Side-chain substitutions in a minibinder against ribulose-phosphate 3-epimerase

The target was ribulose-phosphate 3-epimerase from Perkinsus.

Target sequence: MSTSCKAIVAPSVLAADFANLAHDCDEVVKGGADWLHLDFMDGHFVPNLSFGFPVVESLDKYYKKQESETGHAHPFFDAHIMVSNPMQWIEDLKKCGCNQVDFHIEAVKDHDECLRVCQAIREKGMRVGIAVKPKTPISAVQSVLDIGRKDGAEKAIIDDLLVMTVEPGFGGQKFMPDMMVKVEEARKRYGHSLDITVDGGLNSTTSIVAGDAGANVIVAGSAVFRTSEPESVIGVIRKAVEEGMTKRAAEMDE

Starting binder sequence: VDEREVSDLRRQWSVARQRHQLLREHGAGPPYLQDLGRRLRQAYDDGDADLAERLMRDAKAHVQ

Structure prediction before any mutation:
Amino acid sequence: MSTSCKAIVAPSVLAADFANLAHDCDEVVKGGADWLHLDFMDGHFVPNLSFGFPVVESLDKYYKKQESETGHAHPFFDAHIMVSNPMQWIEDLKKCGCNQVDFHIEAVKDHDECLRVCQAIREKGMRVGIAVKPKTPISAVQSVLDIGRKDGAEKAIIDDLLVMTVEPGFGGQKFMPDMMVKVEEARKRYGHSLDITVDGGLNSTTSIVAGDAGANVIVAGSAVFRTSEPESVIGVIRKAVEEGMTKRAAEMDE
Amino acid sequence: VDEREVSDLRRQWSVARQRHQLLREHGAGPPYLQDLGRRLRQAYDDGDADLAERLMRDAKAHVQ
Repeated sequence: MSTSCKAIVAPSVLAADFANLAHDCDEVVKGGADWLHLDFMDGHFVPNLSFGFPVVESLDKYYKKQESETGHAHPFFDAHIMVSNPMQWIEDLKKCGCNQVDFHIEAVKDHDECLRVCQAIREKGMRVGIAVKPKTPISAVQSVLDIGRKDGAEKAIIDDLLVMTVEPGFGGQKFMPDMMVKVEEARKRYGHSLDITVDGGLNSTTSIVAGDAGANVIVAGSAVFRTSEPESVIGVIRKAVEEGMTKRAAEMDE
Repeated sequence: VDEREVSDLRRQWSVARQRHQLLREHGAGPPYLQDLGRRLRQAYDDGDADLAERLMRDAKAHVQ
């Protein structure tokens, strides 16, 4: 039984006002966001520091309390770890409330280390994502993505492919449309069994192109946090992805 | 939504797809195709979608 990919809008918390984090996150969650995308940067994999476990743990406690008191669902915590030693942090990522860990293929030495990281994440009950930088070809992750997908995807070890559409660690970069070649190739190969995330320069306009290519998870930062109308922007982004899904489904029926 | 930007992004994606296919099919290729691949990369880097489209048409004519 194939898992149907959903259109997912994942605001990048890095673009929130950290002095008002709970407020900013609530505005995008009320606006219809599905995930909160949490960018962890260690200063070694990228030349920047972002935030760490105390911030995310506070946010997790806040949403657990909101769910307990109001019944509002806790948003999904998607951890994008731009760190030089992914294995080091997996237990702490679970403890602070993360539901998925996206680690970079460029941060592991070889296939065996990649598999050990995947297993460690899964053993903690989290979903596994694998991320590629713009210059990293999809072939670098194909063997790992293929695992458990020979006879459907029930035994797959990777849940999400994160395709960076800017270089990690730098703000203000433009969306790279040539990365859609990777998105398109992965969607064709893996069908509905894989979430495909795009991260970098996503907004109402670029999401149309990303959805057309086959991305279903859209990471957007300032586009959703720096607007007075987050519900409208999130809605437009979701619609762009859903229209891309409809187009691909119609093409298959021909 | 900026429809001109969408159209330009789709064109850049199409050029990237065809450049990728050309390089995969021909690797080191004959000298003409190596030069065409270099010129396609430059047109892409410059954001000159019209030039890239013309160069891609020339590449397809030589491959087929």

All structures and outcomes described here were predicted computationally, and none was tested by experiment.

In trial 1, the binder bearing R10Q+H20M was predicted to perform like the starting design. Both positions lay in the binder's first helix. R10 had formed a salt bridge with target D212 while sitting near the like charge of target K247. Glutamine replaced the bridge with a hydrogen bond to D212, so a lost attraction may have been offset by a lost repulsion. H20 had rested against target V181, whereas methionine found no lasting partner. Neither substitution was kept, and the starting design remained the template, the best design so far and the basis for the next trial.

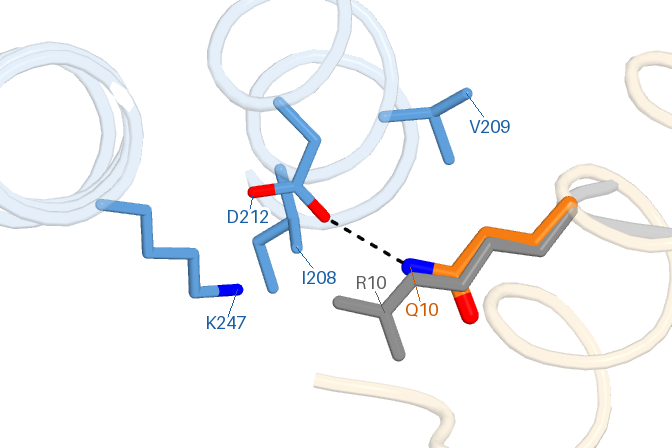
R10Q is shown with target I208, V209, D212 and K247, with the old side chain in gray, the new one in orange and target residues in blue. Dashes in these pictures mark polar contacts in a single prediction; the text counts only contacts that most of the models share.

Under D2N, in trial 2, the predicted affinity stayed about level. This residue, in the loop at the binder's N terminus, made a backbone hydrogen bond to target T205 both before and after the change. A main-chain bond does not require a particular side chain, which probably explains why removing the charge mattered so little. The template kept D2.

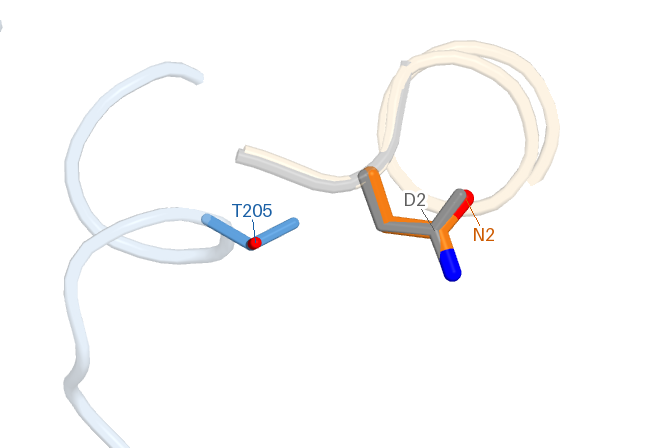
D2N is shown beside target T205.

Trial 3 tested W13R, and the predicted verdict was a large loss. From the first helix, the tryptophan had lain against target M180, E184, V209, D212 and A213 and had formed a hydrogen bond to E184. With arginine, the binder could not be placed reliably on the target. Arginine might seem a good partner for the nearby acids, but a flexible, charged chain probably could not replace a broad ring over the nonpolar part of this patch. W13 was retained.

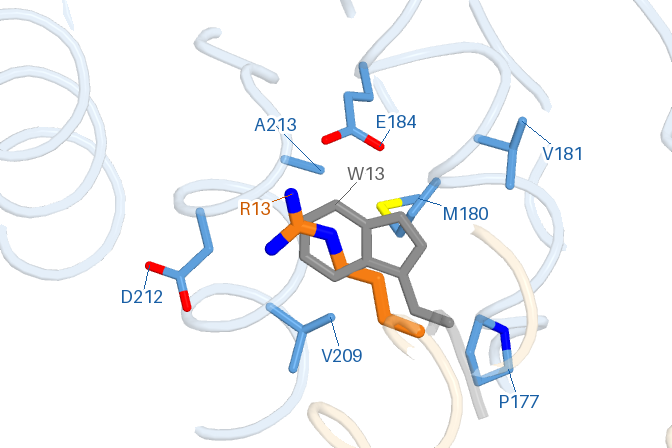
W13R is shown among target residues including M180, E184, V209, D212 and A213.

In trial 4, the binder bearing A16R underperformed the template in the prediction. The alanine, about a turn beyond W13, had set its methyl group against target D178. Although arginine could in principle pair with that aspartate, the modelled complex was too uncertain to show any such contact. One reasonable inference is that the helix ran too close to the target here to admit a long side chain. The substitution was dropped.

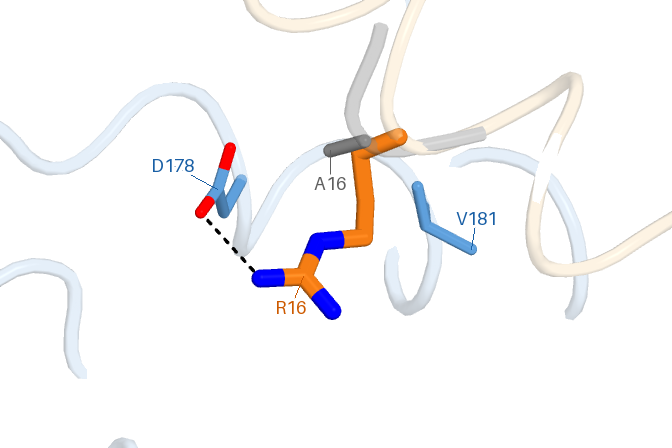
A16R is shown with target D178 and V181.

Under S7E+R39Q, in trial 5, the predicted affinity rose. Neither position 7 in the first helix nor position 39 in the second held a steady contact with the target, before or after. Elsewhere, binder V1 gained a contact with target S204. The pair made the binder more negative and might have altered its helices subtly, but the contacts did not clearly explain the gain, and neither substitution could be credited alone. Both entered the template.

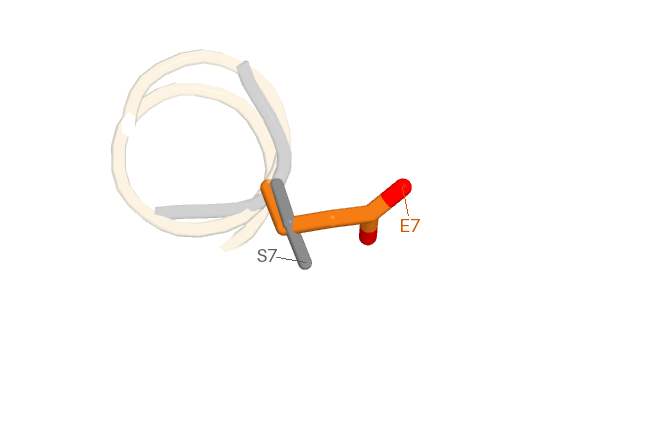
S7E is shown on the binder, with no target residue near enough to draw.

Trial 6 tested L9M+A16R, and the computed verdict was a loss. L9, in the first helix, had nestled among target F175, P177, T206 and V209, a largely nonpolar site well suited to leucine, while A16 had touched target D178. The variant gave no dependable binding arrangement. Since A16R had already been unfavorable alone, the result said little about methionine at position 9. The template was unchanged.

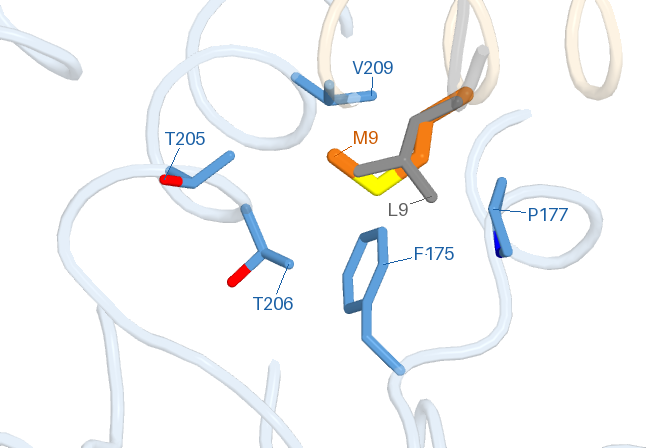
L9M is shown with target F175, P177, T205, T206 and V209.

In trial 7, the binder bearing W13R, now alongside S7E+R39Q, was predicted to fall far short of the template. Once again, removing the ring that spanned the target surface from M180 to A213 left the binder's placement uncertain. The earlier improvement had evidently not reduced the dependence on this position, and the tryptophan stayed.

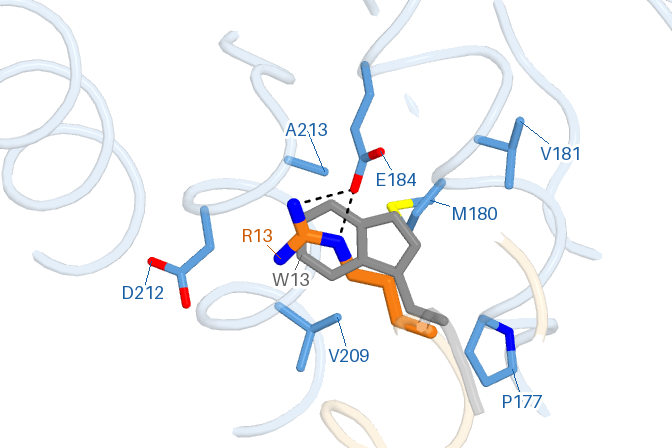
W13R is shown with nearby target residues including P177, M180, V181, E184 and V209.

Under L9H, in trial 8, the modelled affinity moved downward. Histidine still reached target F175, P177 and V209 but lost leucine's contact with T206, and binder W13 lost its contact with target V209. The more polar imidazole was probably a poorer match for this hydrophobic site, and the disturbance appeared to spread one turn along the helix. The template kept leucine.

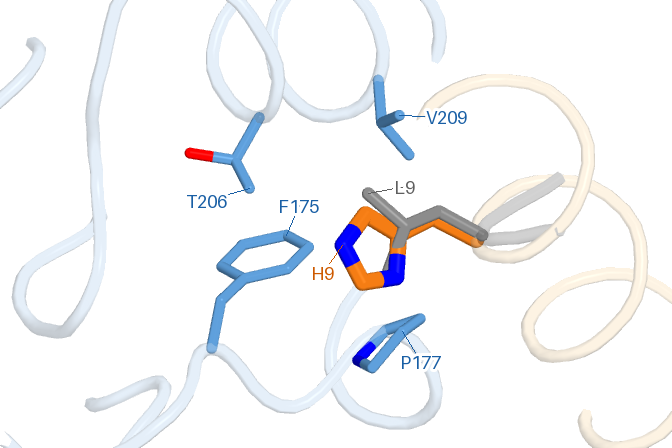
L9H is shown with target F175, P177, T206 and V209.

Trial 9 tested L9A+R24N, and the predicted verdict was a loss. Alanine maintained contact with target P177 and V209 but no longer reached F175 or T206. Farther along the first helix, R24 had formed a salt bridge with target E185 in this template, and asparagine made no persistent contact in its place. An underfilled hydrophobic site, the missing ion pair or both could have been responsible. Neither substitution was carried forward.

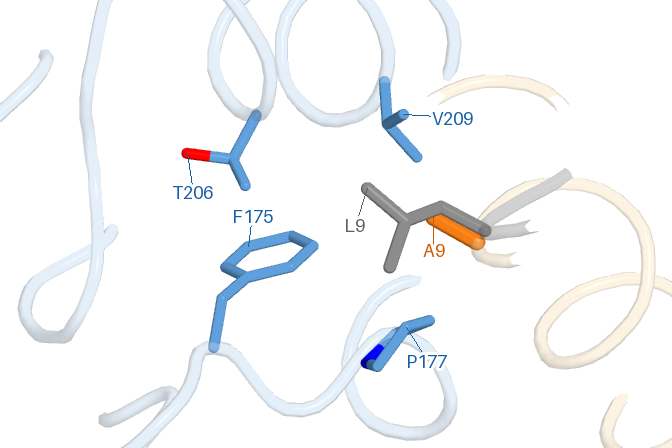
L9A is shown with target F175, P177, T206 and V209.

In trial 10, the binder bearing W13Y was predicted to underperform the template. Tyrosine preserved the packing against target M180, E184, V209 and A213 and the hydrogen bond to E184, but it did not touch D212. New contacts from binder R17 to target E184 and from binder H20 to target E185 did not make up the difference. The loss was milder than with arginine, suggesting that a smaller aromatic ring with a hydrogen-bond donor could do part of tryptophan's work. W13 remained in place.

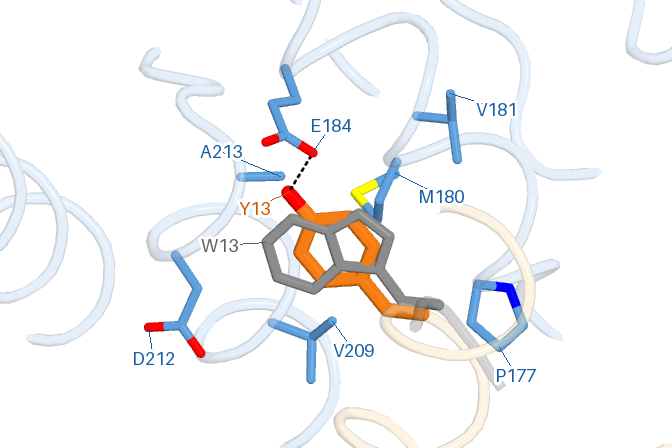
W13Y is shown among target residues including M180, E184, V209, D212 and A213.

Under R10I, in trial 11, the predicted affinity fell. Isoleucine could not reproduce arginine's salt bridge with target D212, and no trustworthy model of the complex emerged. Trial 1 offered a useful comparison, although it had included a second substitution. Both glutamine and isoleucine removed the positive charge near target K247, but only glutamine could still hydrogen bond to D212. Position 10 therefore seemed to need a polar partner for that aspartate, whether charged or not. The template kept R10.

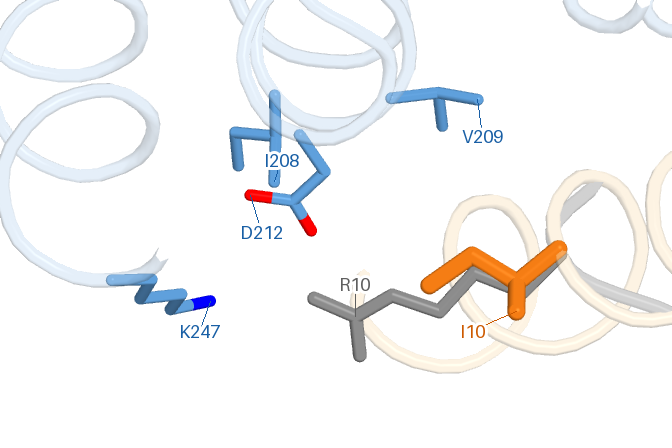
R10I is shown with target I208, V209, D212 and K247.

Trial 12 tested Q12M, and the computed verdict was a large gain. Glutamine at this first-helix position had leaned against target P177, and methionine did the same. The partner was unchanged, but the chemistry differed: a proline ring offers an amide no hydrogen bond, whereas it gives a flexible, nonpolar side chain a good surface for packing. Binder R41, in the second helix, also gained a contact with target M176. The better chemical match and this added contact may both have contributed. Q12M joined S7E+R39Q in the template.

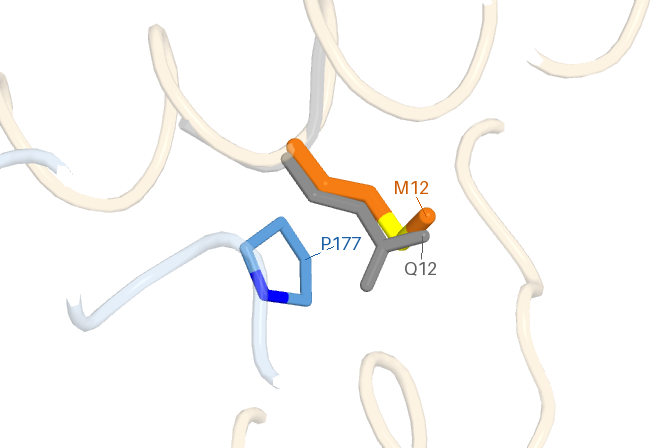
Q12M is shown beside target P177.

In trial 13, the binder bearing H62R performed like the new template in the prediction. Position 62 lay in the third helix, and neither histidine nor arginine engaged the target consistently. A neutral result was in keeping with a position outside the interface, and the substitution was not adopted.

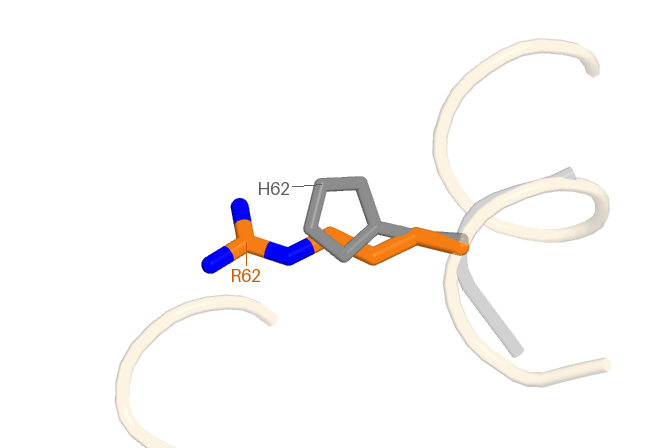
H62R is shown on the binder, with no target residue close enough to include.

Under L9Y, in trial 14, the computed affinity hardly moved. Like leucine, tyrosine contacted target F175, P177, T206 and V209. Its neighbors adjusted: binder V6 gained a contact with target T205, binder D2 lost its backbone hydrogen bond to that threonine, and binder W13 lost contact with target V209. Histidine had also cost W13 that contact, so this alone was unlikely to explain the poorer result in trial 8. Covering the whole site with a mostly nonpolar side chain seemed to matter more. With no net benefit from tyrosine, the template kept L9.

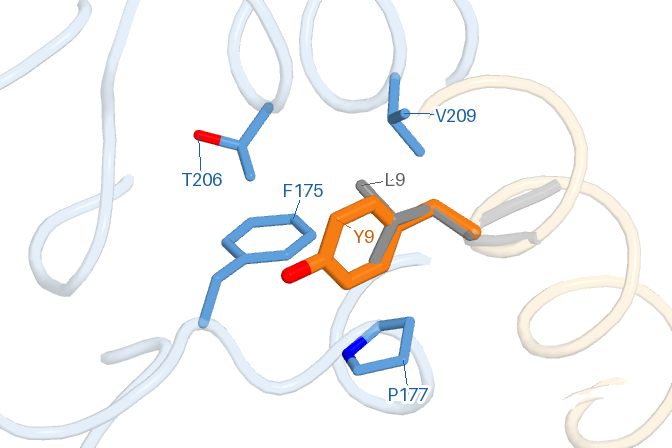
L9Y is shown with target F175, P177, T206 and V209.

Trial 15 tested H20E+R41W, and the predicted verdict was a loss. Glutamate at position 20 kept histidine's contact with target V181. Tryptophan at position 41 still lay against target M176, but the salt bridge from R41 to target D178 disappeared. That missing ion pair was a plausible cause, as was the new negative charge near an acidic stretch of the target containing E184 and E185. The trial could not separate the two, and both substitutions were discarded.

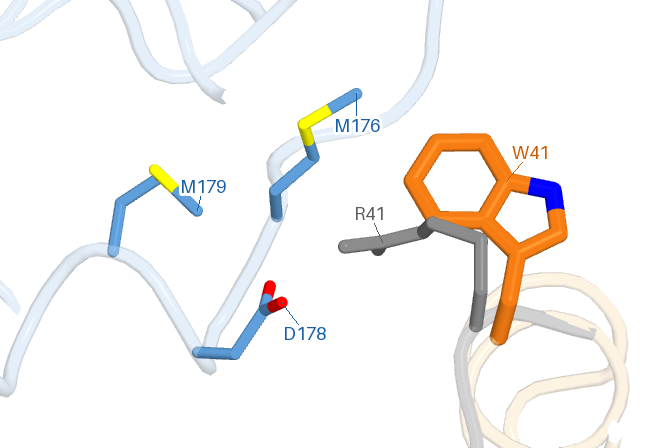
R41W is shown with target M176, D178 and M179.

In trial 16, the binder bearing W13Y+Y44F was predicted to perform about as well as the template. Y13 retained the hydrogen bond to target E184 and the packing against M180, V209 and A213, and it picked up V181 while giving up packing against E184 and D212. In the second helix, Y44 had touched target P177 and D178, whereas phenylalanine touched only D178. Binder R41 also lost its contact with target M176. W13Y alone had been unfavorable in trial 10, but both Q12M and Y44F had been added since, so its tolerance here could not be assigned to either. The template stayed as it was.

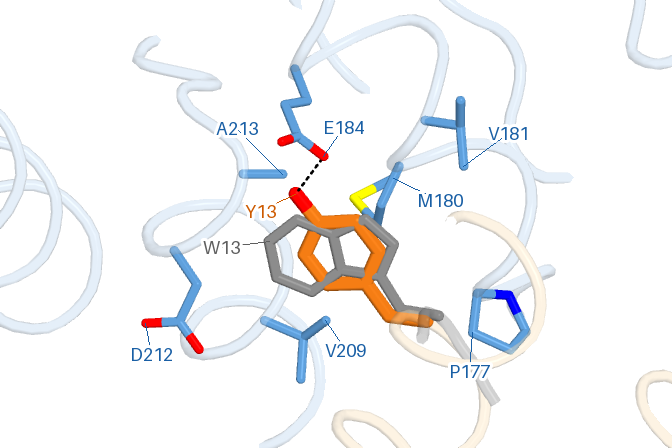
W13Y is shown among target residues including M180, V181, E184, V209 and A213.

Under R19Y, in trial 17, the predicted affinity moved upward. Position 19 belonged to the first helix, yet neither arginine nor tyrosine made a stable contact with the target, so the contacts did not account for the result. An effect on the binder's own fold or overall charge was possible but unproven. R19Y was added to the template.

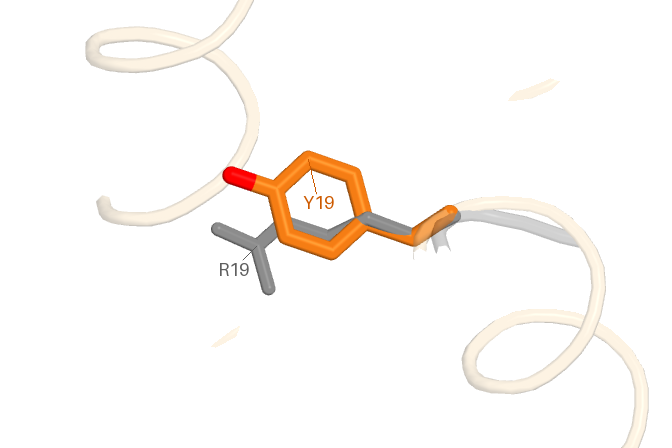
R19Y is shown on the binder, with no target residue near enough to draw.

Trial 18 tested A16L, and the computed verdict was a large loss. Where alanine had met target D178, leucine met P177, and the binder sat differently. Binder Y44 gained a contact with target K174 and a hydrogen bond to the backbone of target F175. Meanwhile, binder V1 came away from target I208, binder D2 lost its backbone hydrogen bond to target T205, and binder L9 no longer reached target F175. Together with A16R, this suggested that a bulky side chain at position 16, charged or nonpolar, kept the first helix from seating properly. The substitution was rejected.

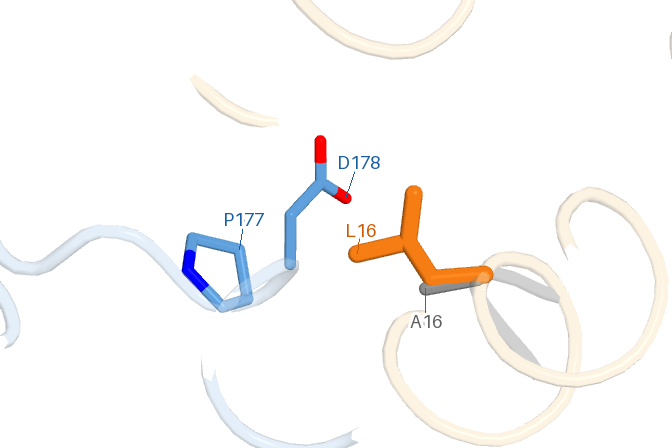
A16L is shown with target P177 and D178, with the old binder laid onto the new pose.

The best design overall was the template established in trial 17, which carried S7E+Q12M+R19Y+R39Q. It was predicted to bind far better than the starting design, and its interface was modelled with confidence.

Final binder sequence: VDEREVEDLRRMWSVARQYHQLLREHGAGPPYLQDLGRQLRQAYDDGDADLAERLMRDAKAHVQ

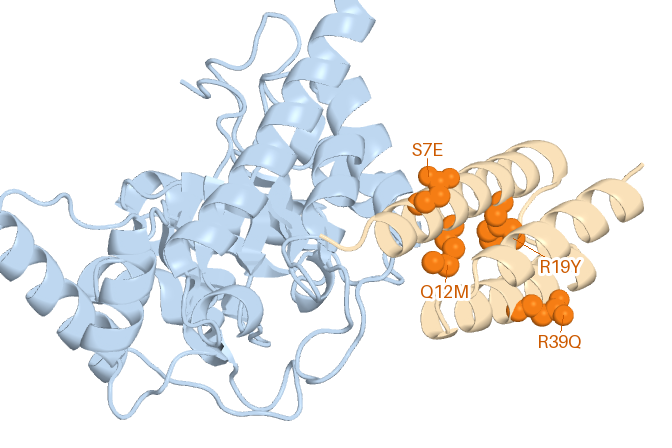
The whole final complex is shown with the target in pale blue, the binder in pale orange and the side chains that differ from the start as orange spheres.

Taken together, the predictions favored a binder whose first helix carried most of the interface. At binder position 13 they favored a large aromatic side chain that covered target M180, V209 and A213 and donated a hydrogen bond to E184. Tryptophan was the dependable choice, with tyrosine tolerated in one background. Position 9 was best served by leucine or tyrosine spanning target F175, P177, T206 and V209, position 12 by nonpolar methionine against target P177, and position 16 by a small residue such as alanine.

Around this core, the favored design gave the target's acidic residues polar partners: binder R10 for target D212, binder R41 for target D178, and binder R17, which was never varied, for target E184. Binder V1, D2, E5 and V6 covered the area around target T205 and I208, binder H20 met target V181, and binder Y44 lay against target P177 and D178. S7E+R39Q and R19Y were also favored, for reasons that direct contacts did not reveal. The predictions argued against arginine at position 13, histidine at position 9, a nonpolar residue such as isoleucine at position 10, and added bulk at position 16.